Designing a minibinder for a bacterial AMP-binding protein

Target, a bacterial AMP-binding protein: TEVDYPKEKTIVDLFLEQVSKTPEAIAVVFEGEELSYKELDNRSNQLGHYLQDQGVEPDDLVGICLDRSLEMLIGILGILKSGGAYVPIDPEYPKDRIDYMLDDAGIRLVLSIETSVDVIANREDLS

Starting binder: MKRRKFSVIVIARDEDGETDLLEGEVYEVEYDDDESIEEILERAREEKLEEFGEDAVILILEED

Backbone model:
């Protein structure tokens, strides 16, 4: 029975502190591409706002159906920043299997290659 | 000898080739007074890439 548990920091709390401490440091590298902590913060903020505009409420489940990528990390952070909880979905599963998983869990919004590329990589799609 | 604690998010392949996600892993790094925080972060990321593979996605977050 923890008495002081409200003092523990979440991943988002730690991330935001890191952005404040080292905004220009390289946060992540994948396949020759780099993002600084500030760039990762900007991208995940845009996604988080987008998800809230799509009706994501605190503790809503949001599927994330992406392969390893910078976009997957942005997606995870964006979902957490929106107040939702992410549910990883293997993009290599057959579509019928994915659809069943989504229906069974009650997930109504999923980040996929098309949604994450449009939202994360192309700012014009966020307006 | 000085130490910093980091939380690490790792996105990597598991044994079956499927993407696996690890979050909240605590990682302590020893460092010298003449290392900048940026150098420590880079070294920590490189160590995790060596552990999980160069195709992993690694995010290092300092715990204070």
């Amino acid at each position: 029975t923890e008495v002081d548990y409200p003092k523990e920091k979440t991943i988002v709390d730690l991330f935001l502190e890191q952005v404040s401490k080292t905004p220009e440091a390289i946060a992540v590298v994948f396949e020759g591409e780099e993002l600084s902590y500030k760039e990762l913060d900007n991208r995940s903020n845009q996604l988080g706002h987008y998800l809230q505009d799509q009706g994501v409420e605190p503790d809503d489940l949001v599927g994330i159906c992406l392969d390893r990528s910078l976009e997957m990390l942005i997606g995870i952070l964006g979902i957490l920043k929106s107040g939702g909880a992410y549910v990883p979905i293997d993009p290599e599963y057959p579509k019928d299997r994915i659809d069943y998983m989504l229906d069974d869990a009650g997930i109504r919004l999923v980040l996929s290659i098309e949604t994450s590329v449009d939202v994360i990589a192309n700012r014009e799609d966020l307006s | 000898m000085k130490r910093r604690k980091f939380s690490v998010i790792v996105i990597a392949r598991d044994e079956d080739g499927e993407t696996d996600l690890l979050e909240g892993e605590v990682y302590e790094v020893e460092y010298d007074d003449d290392e900048s925080i940026e150098e420590i972060l880079e070294r920590a990321r490189e160590e995790k890439l060596e552990e999980f593979g160069e195709d992993a996605v690694i995010l290092i977050l300092e715990e204070d």

All structures and effects on binding here are computed, so they are plausible estimates rather than measurements.

1. With E to N at position 18, L to M at position 59 and E to Y at position 62, does the binder hold the target more tightly than the starting design does? No, it is predicted to bind less tightly. Binder N18 hydrogen bonds to target Y93 and M59 adds target F15, but Y62 gives up a salt bridge to target K21. The contacts leave the cause unclear. The parent, meaning the best design so far, changes only when a round improves on it.

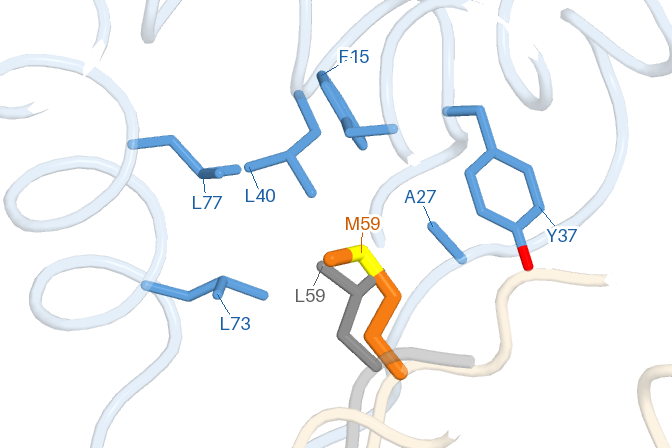
L to M at position 59 beside target F15, Y37 and L73, with the old side chain gray, the new orange and target residues blue. In every panel, a dashed line is a polar contact in that particular model; the discussion ignores those that don't recur across predictions.

2. True or false: relative to the parent, I to R at position 60 and L to I at position 61 would favor binding. False; predicted binding is far worse, with no reliable placement. The parent's L61 lies against target L14, F15 and Q18, where isoleucine's earlier branching may fit poorly, though the arginine could also be responsible.

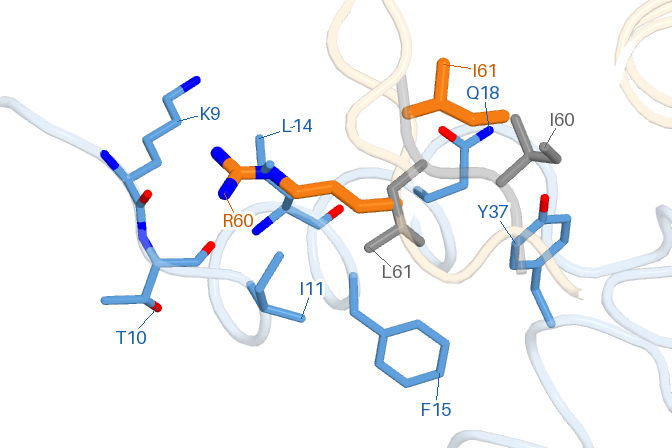
I to R at position 60 and L to I at position 61, overlaid on the parent's pose near target L14, F15 and Y37.

3. Could I to T at position 9, E to Q at position 18 and L to I at position 41 weaken the interaction? Yes, the prediction is weaker binding in a different pose. Binder residue 41 leaves target T22 and Y37 for V29, while binder Q18 meets target E8 and K9. The rearrangement obscures each substitution's role.

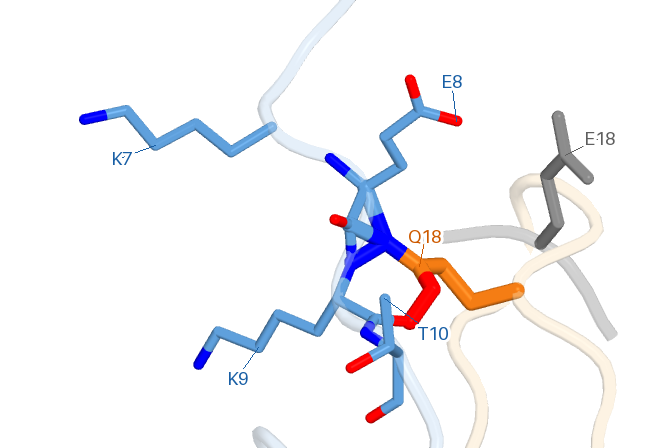
E to Q at position 18 near target E8 and K9, with the parent overlaid on the new pose.

4. Do L to I at position 59, E to P at position 62 and E to W at position 63 make this a weaker binder? Yes, it is modelled as much weaker, with no dependable pose. The parent's E62 backbone hydrogen bonds to target Q18. Proline lacks an amide hydrogen and may disrupt that stretch of strand.

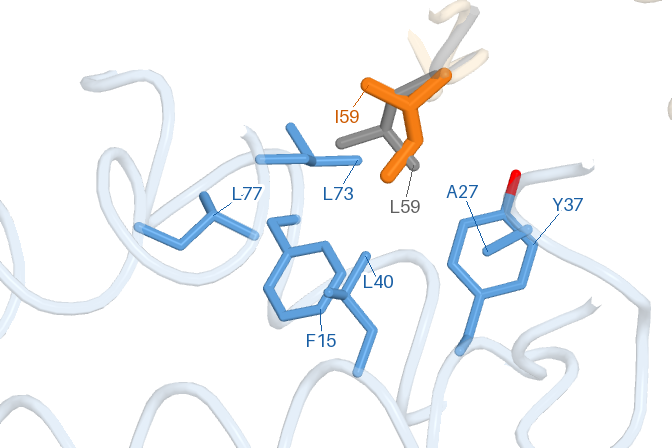
L to I at position 59 among target A27, Y37, L40 and L73.

5. Say whether A to L at position 56, E to H at position 62 and D to E at position 64 hurt or help binding. They are predicted to hurt badly, leaving the pose uncertain. Both of the parent's salt bridges to target K21 involve replaced residues, and leucine may crowd target V29 and F30, which alanine only grazes.

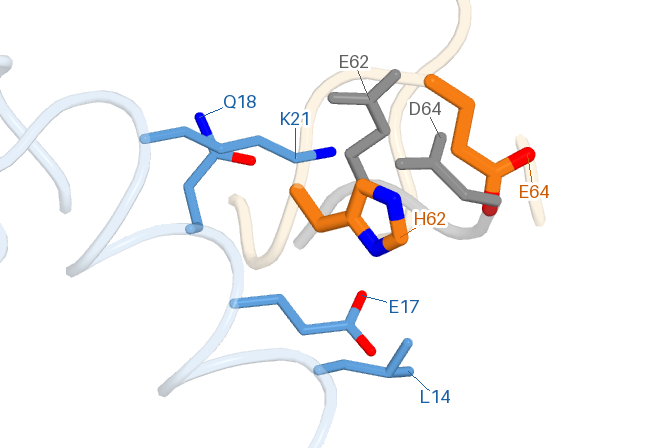
E to H at position 62 and D to E at position 64 near target Q18 and K21.

6. Does the variant with E to K at position 23 and E to A at position 63 bind more tightly than the parent? No, about as tightly, by prediction, so the parent stays. The binder loses a hydrogen bond to target Y86 and most of residue 63's contact with target L14, suggesting that neither is essential.

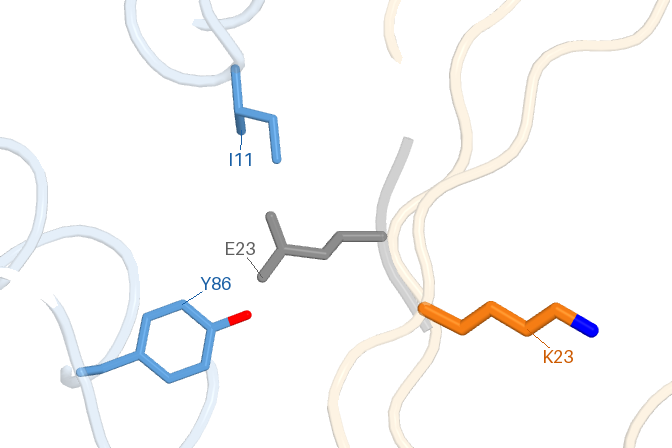
E to K at position 23 beside target I11 and Y86.

7. True or false: L to T at position 41 and A to W at position 56 would favor binding. False; they are expected to disfavor it strongly. Binder T41 hydrogen bonds to target Q18 but leaves target T22, and the tryptophan makes little contact. Binder D55 also loses its salt bridge to target R68, which may add to the cost.

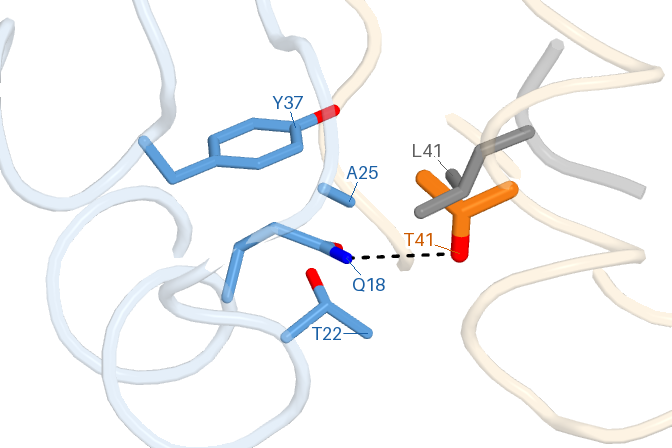
L to T at position 41 near target Q18, T22 and Y37.

8. Could I to M at position 9, R to S at position 13 and D to I at position 55 weaken the interaction? Yes, severely in the model, which finds no convincing pose. The parent's R13 and D55 both engage target R68. Serine removes a like charge, but isoleucine cannot replace the salt bridge, possibly the greater loss.

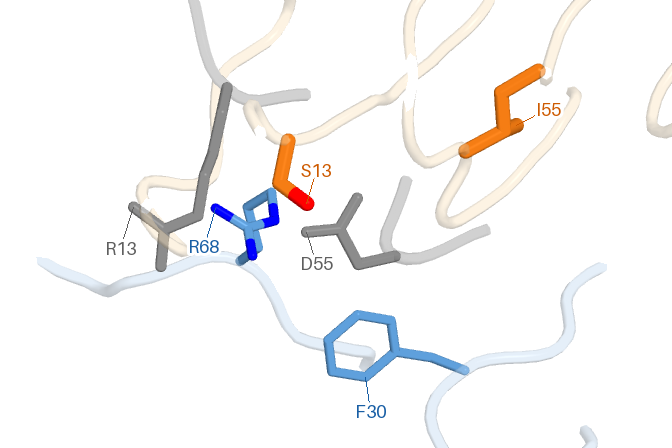
R to S at position 13 and D to I at position 55, overlaid on the parent's pose near target F30 and R68.

9. Do E to F at position 23 and L to H at position 61 make this a weaker binder? Yes, predicted binding is far weaker. Binder F23 trades a hydrogen bond for packing against target I11 and Y86. Binder H61 still touches target L14 and F15, but its polar ring may suit that greasy patch poorly.

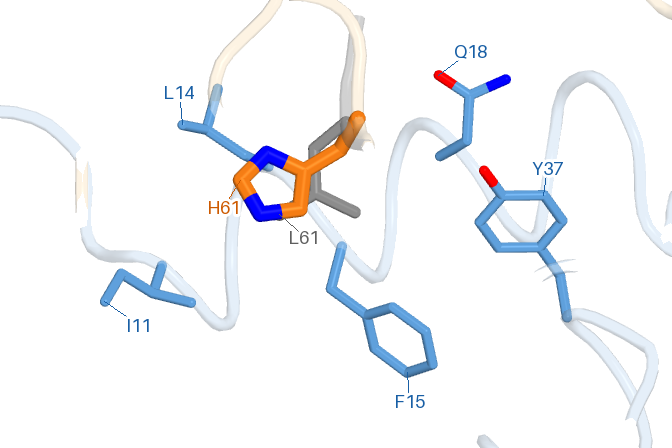
L to H at position 61 beside target L14, F15 and Q18.

10. Say whether E to I at position 38, L to V at position 61 and E to A at position 63 hurt or help. They hurt computed binding, and the pose shifts. Binder V61 now meets target S69 and L73, A63 meets target F30, and I38 loses target A25. Valine may be too short to hold leucine's old site.

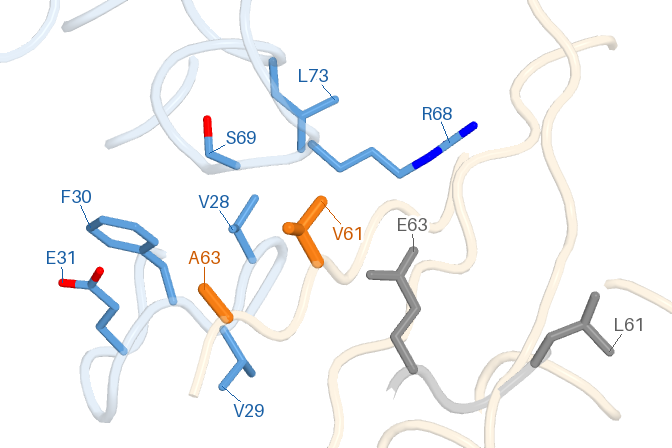
L to V at position 61 and E to A at position 63 near target F30, S69 and L73, with the parent overlaid on the new pose.

11. Do R to W at position 13 and V to N at position 57 give tighter binding than the parent's? No, looser binding is predicted. Binder W13 rests on target R68 without the charge repulsion, but N57 keeps only target L73, losing F30 and S69. A polar amide probably serves this site less well than valine.

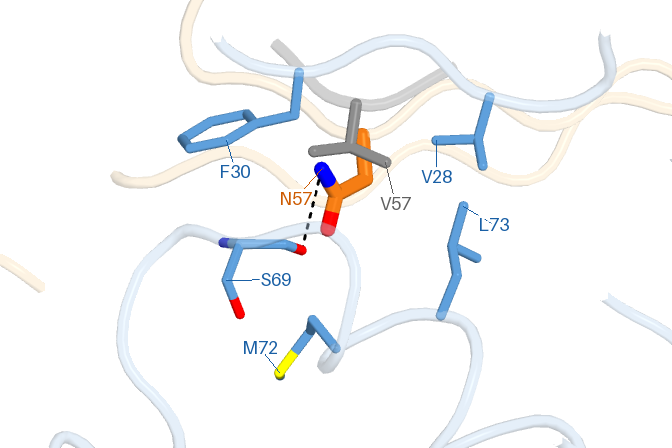
V to N at position 57 near target F30, S69 and L73.

12. True or false: L to F at position 21 and V to W at position 57 would favor binding. False; the model expects them to disfavor it. Binder F21 exchanges target I76 for target I11, and W57 spreads widely but leaves target L73. The binder's own I11 loses target R68 and M72, so the rings may prop the surfaces apart.

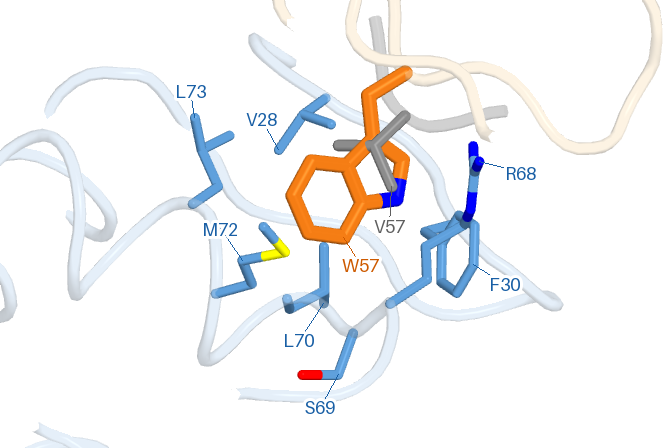
V to W at position 57 among target V28, F30, R68 and M72.

13. Could A to P at position 12 and L to A at positions 59 and 61 weaken the interaction? Yes, a large loss is predicted, with no settled pose. Alanines probably cannot fill the leucines' sites around target F15, Y37 and L73, and proline may distort the binder's first strand.

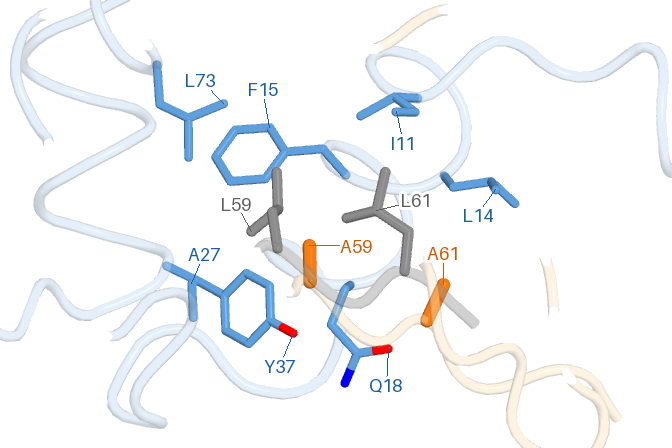
L to A at positions 59 and 61 near target L14, F15, Y37 and L73.

14. Do L to K at position 41, R to K at position 45 and L to F at position 59 make this a weaker binder? Yes, far weaker by prediction, and its placement is unreliable. Lysine would bring charge to where binder L41 meets target T22 and Y37, while phenylalanine may overfill the site by target A27 and L40.

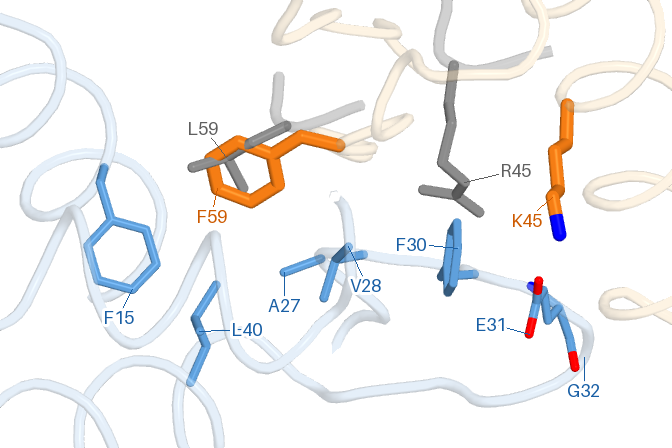
L to F at position 59 and R to K at position 45 near target F15, A27 and L40.

15. Say whether E to N at position 18, T to W at position 19 and L to I at position 59 hurt or help. They are expected to hurt greatly. Binder W19 swaps target M72 for D67, I59 swaps target L40 for F15, and E23 loses its hydrogen bond to target Y86. The new shapes may seat the sheet less well.

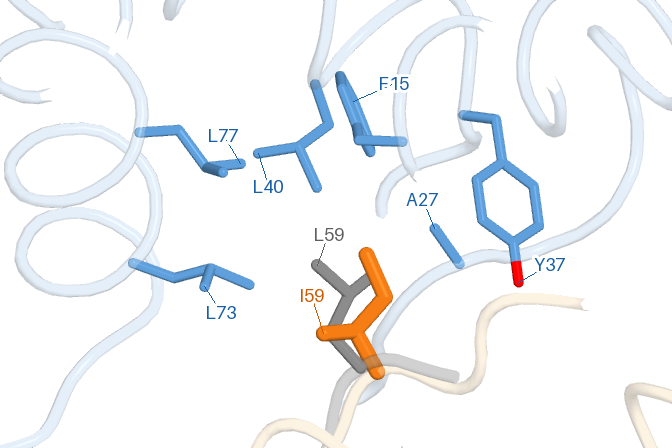
L to I at position 59 beside target F15, Y37 and L40.

16. With E to L at position 62 and D to N at position 64, does the binder hold the target more tightly than the parent does? Yes, tighter binding is predicted, and this variant becomes the parent. Binder L62 keeps the backbone hydrogen bond to target Q18, while a hydrogen bond from N64 replaces the salt bridges to target K21. Binder I9 gains target L73 and L59 gains target F15, so better nonpolar packing may outweigh the lost charge pairing.

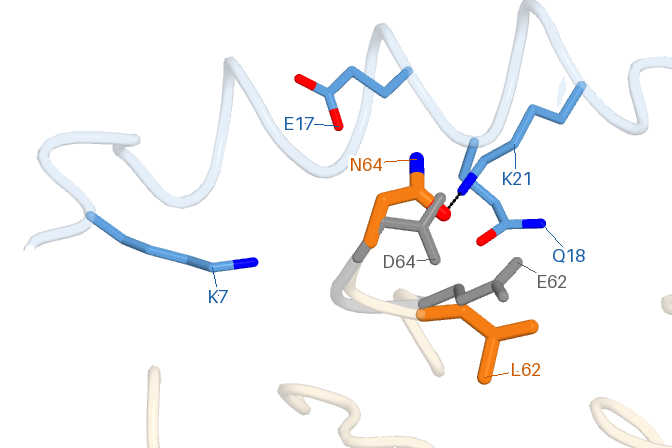
E to L at position 62 and D to N at position 64 near target Q18 and K21.

17. True or false: relative to the new parent, R to I at position 45 and E to K at position 63 would favor binding. False; modelled binding falls sharply. Binder K63 still touches target L14, but I45 cannot make arginine's hydrogen bond to the backbone of target I26. That loss is a plausible cause, though the charge reversal may contribute.

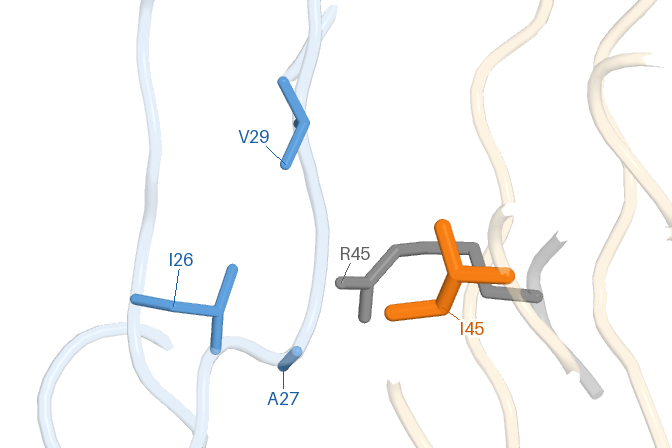
R to I at position 45 beside target I26 and A27.

18. Could L to V at position 21, A to S at position 56 and L to M at position 61 weaken the interaction? Unlikely; they are predicted to strengthen it, and all are kept. Binder V21 retains target I76 and Y86, M61 retains target I11, L14 and F15, and S56 only brushes the surface. Binder T19 regains target R68, but such similar contacts do not clearly explain the gain.

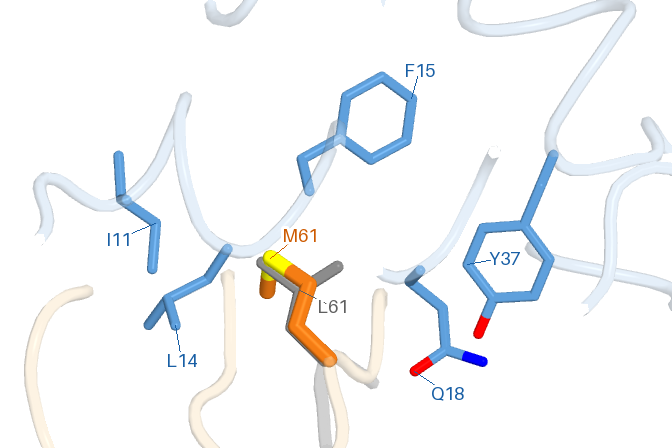
L to M at position 61 beside target I11, L14 and F15.

The best design combines the substitutions of rounds 16 and 18 and is predicted, in a confident pose, to bind far better than the start: MKRRKFSVIVIARDEDGETDVLEGEVYEVEYDDDESIEEILERAREEKLEEFGEDSVILIMLEN

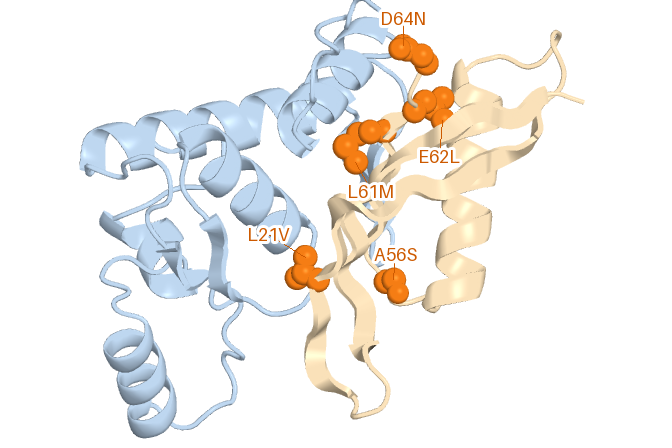
The final complex, with the target pale blue, the binder pale orange and side chains changed from the start as orange spheres.

The predictions favor medium-sized nonpolar side chains along the binder's third strand: V57 against target F30 and L73, L59 among target F15, A27, Y37, L40 and L73, and methionine or leucine at position 61 against target I11, L14 and F15. Binder I9, I11 and V21 extend this surface over target M72, L73, I76 and Y86, while binder L41 covers target T22 and Y37.

Around that core, the favored designs keep binder D55 paired with target R68, binder R45 bonded to the target I26 backbone, and backbone hydrogen bonds from binder positions 60 and 62 to target Y37 and Q18. Neutral residues serve at binder positions 62 and 64, despite target K21 nearby.

Every round changes several residues, so rules for single positions remain inferences. With that caution, the predictions favor avoiding polar side chains at binder positions 41, 57 and 61, bulky rings at 19, 21, 57 and 59, small or beta-branched residues at 59 and 61, and proline within the strands.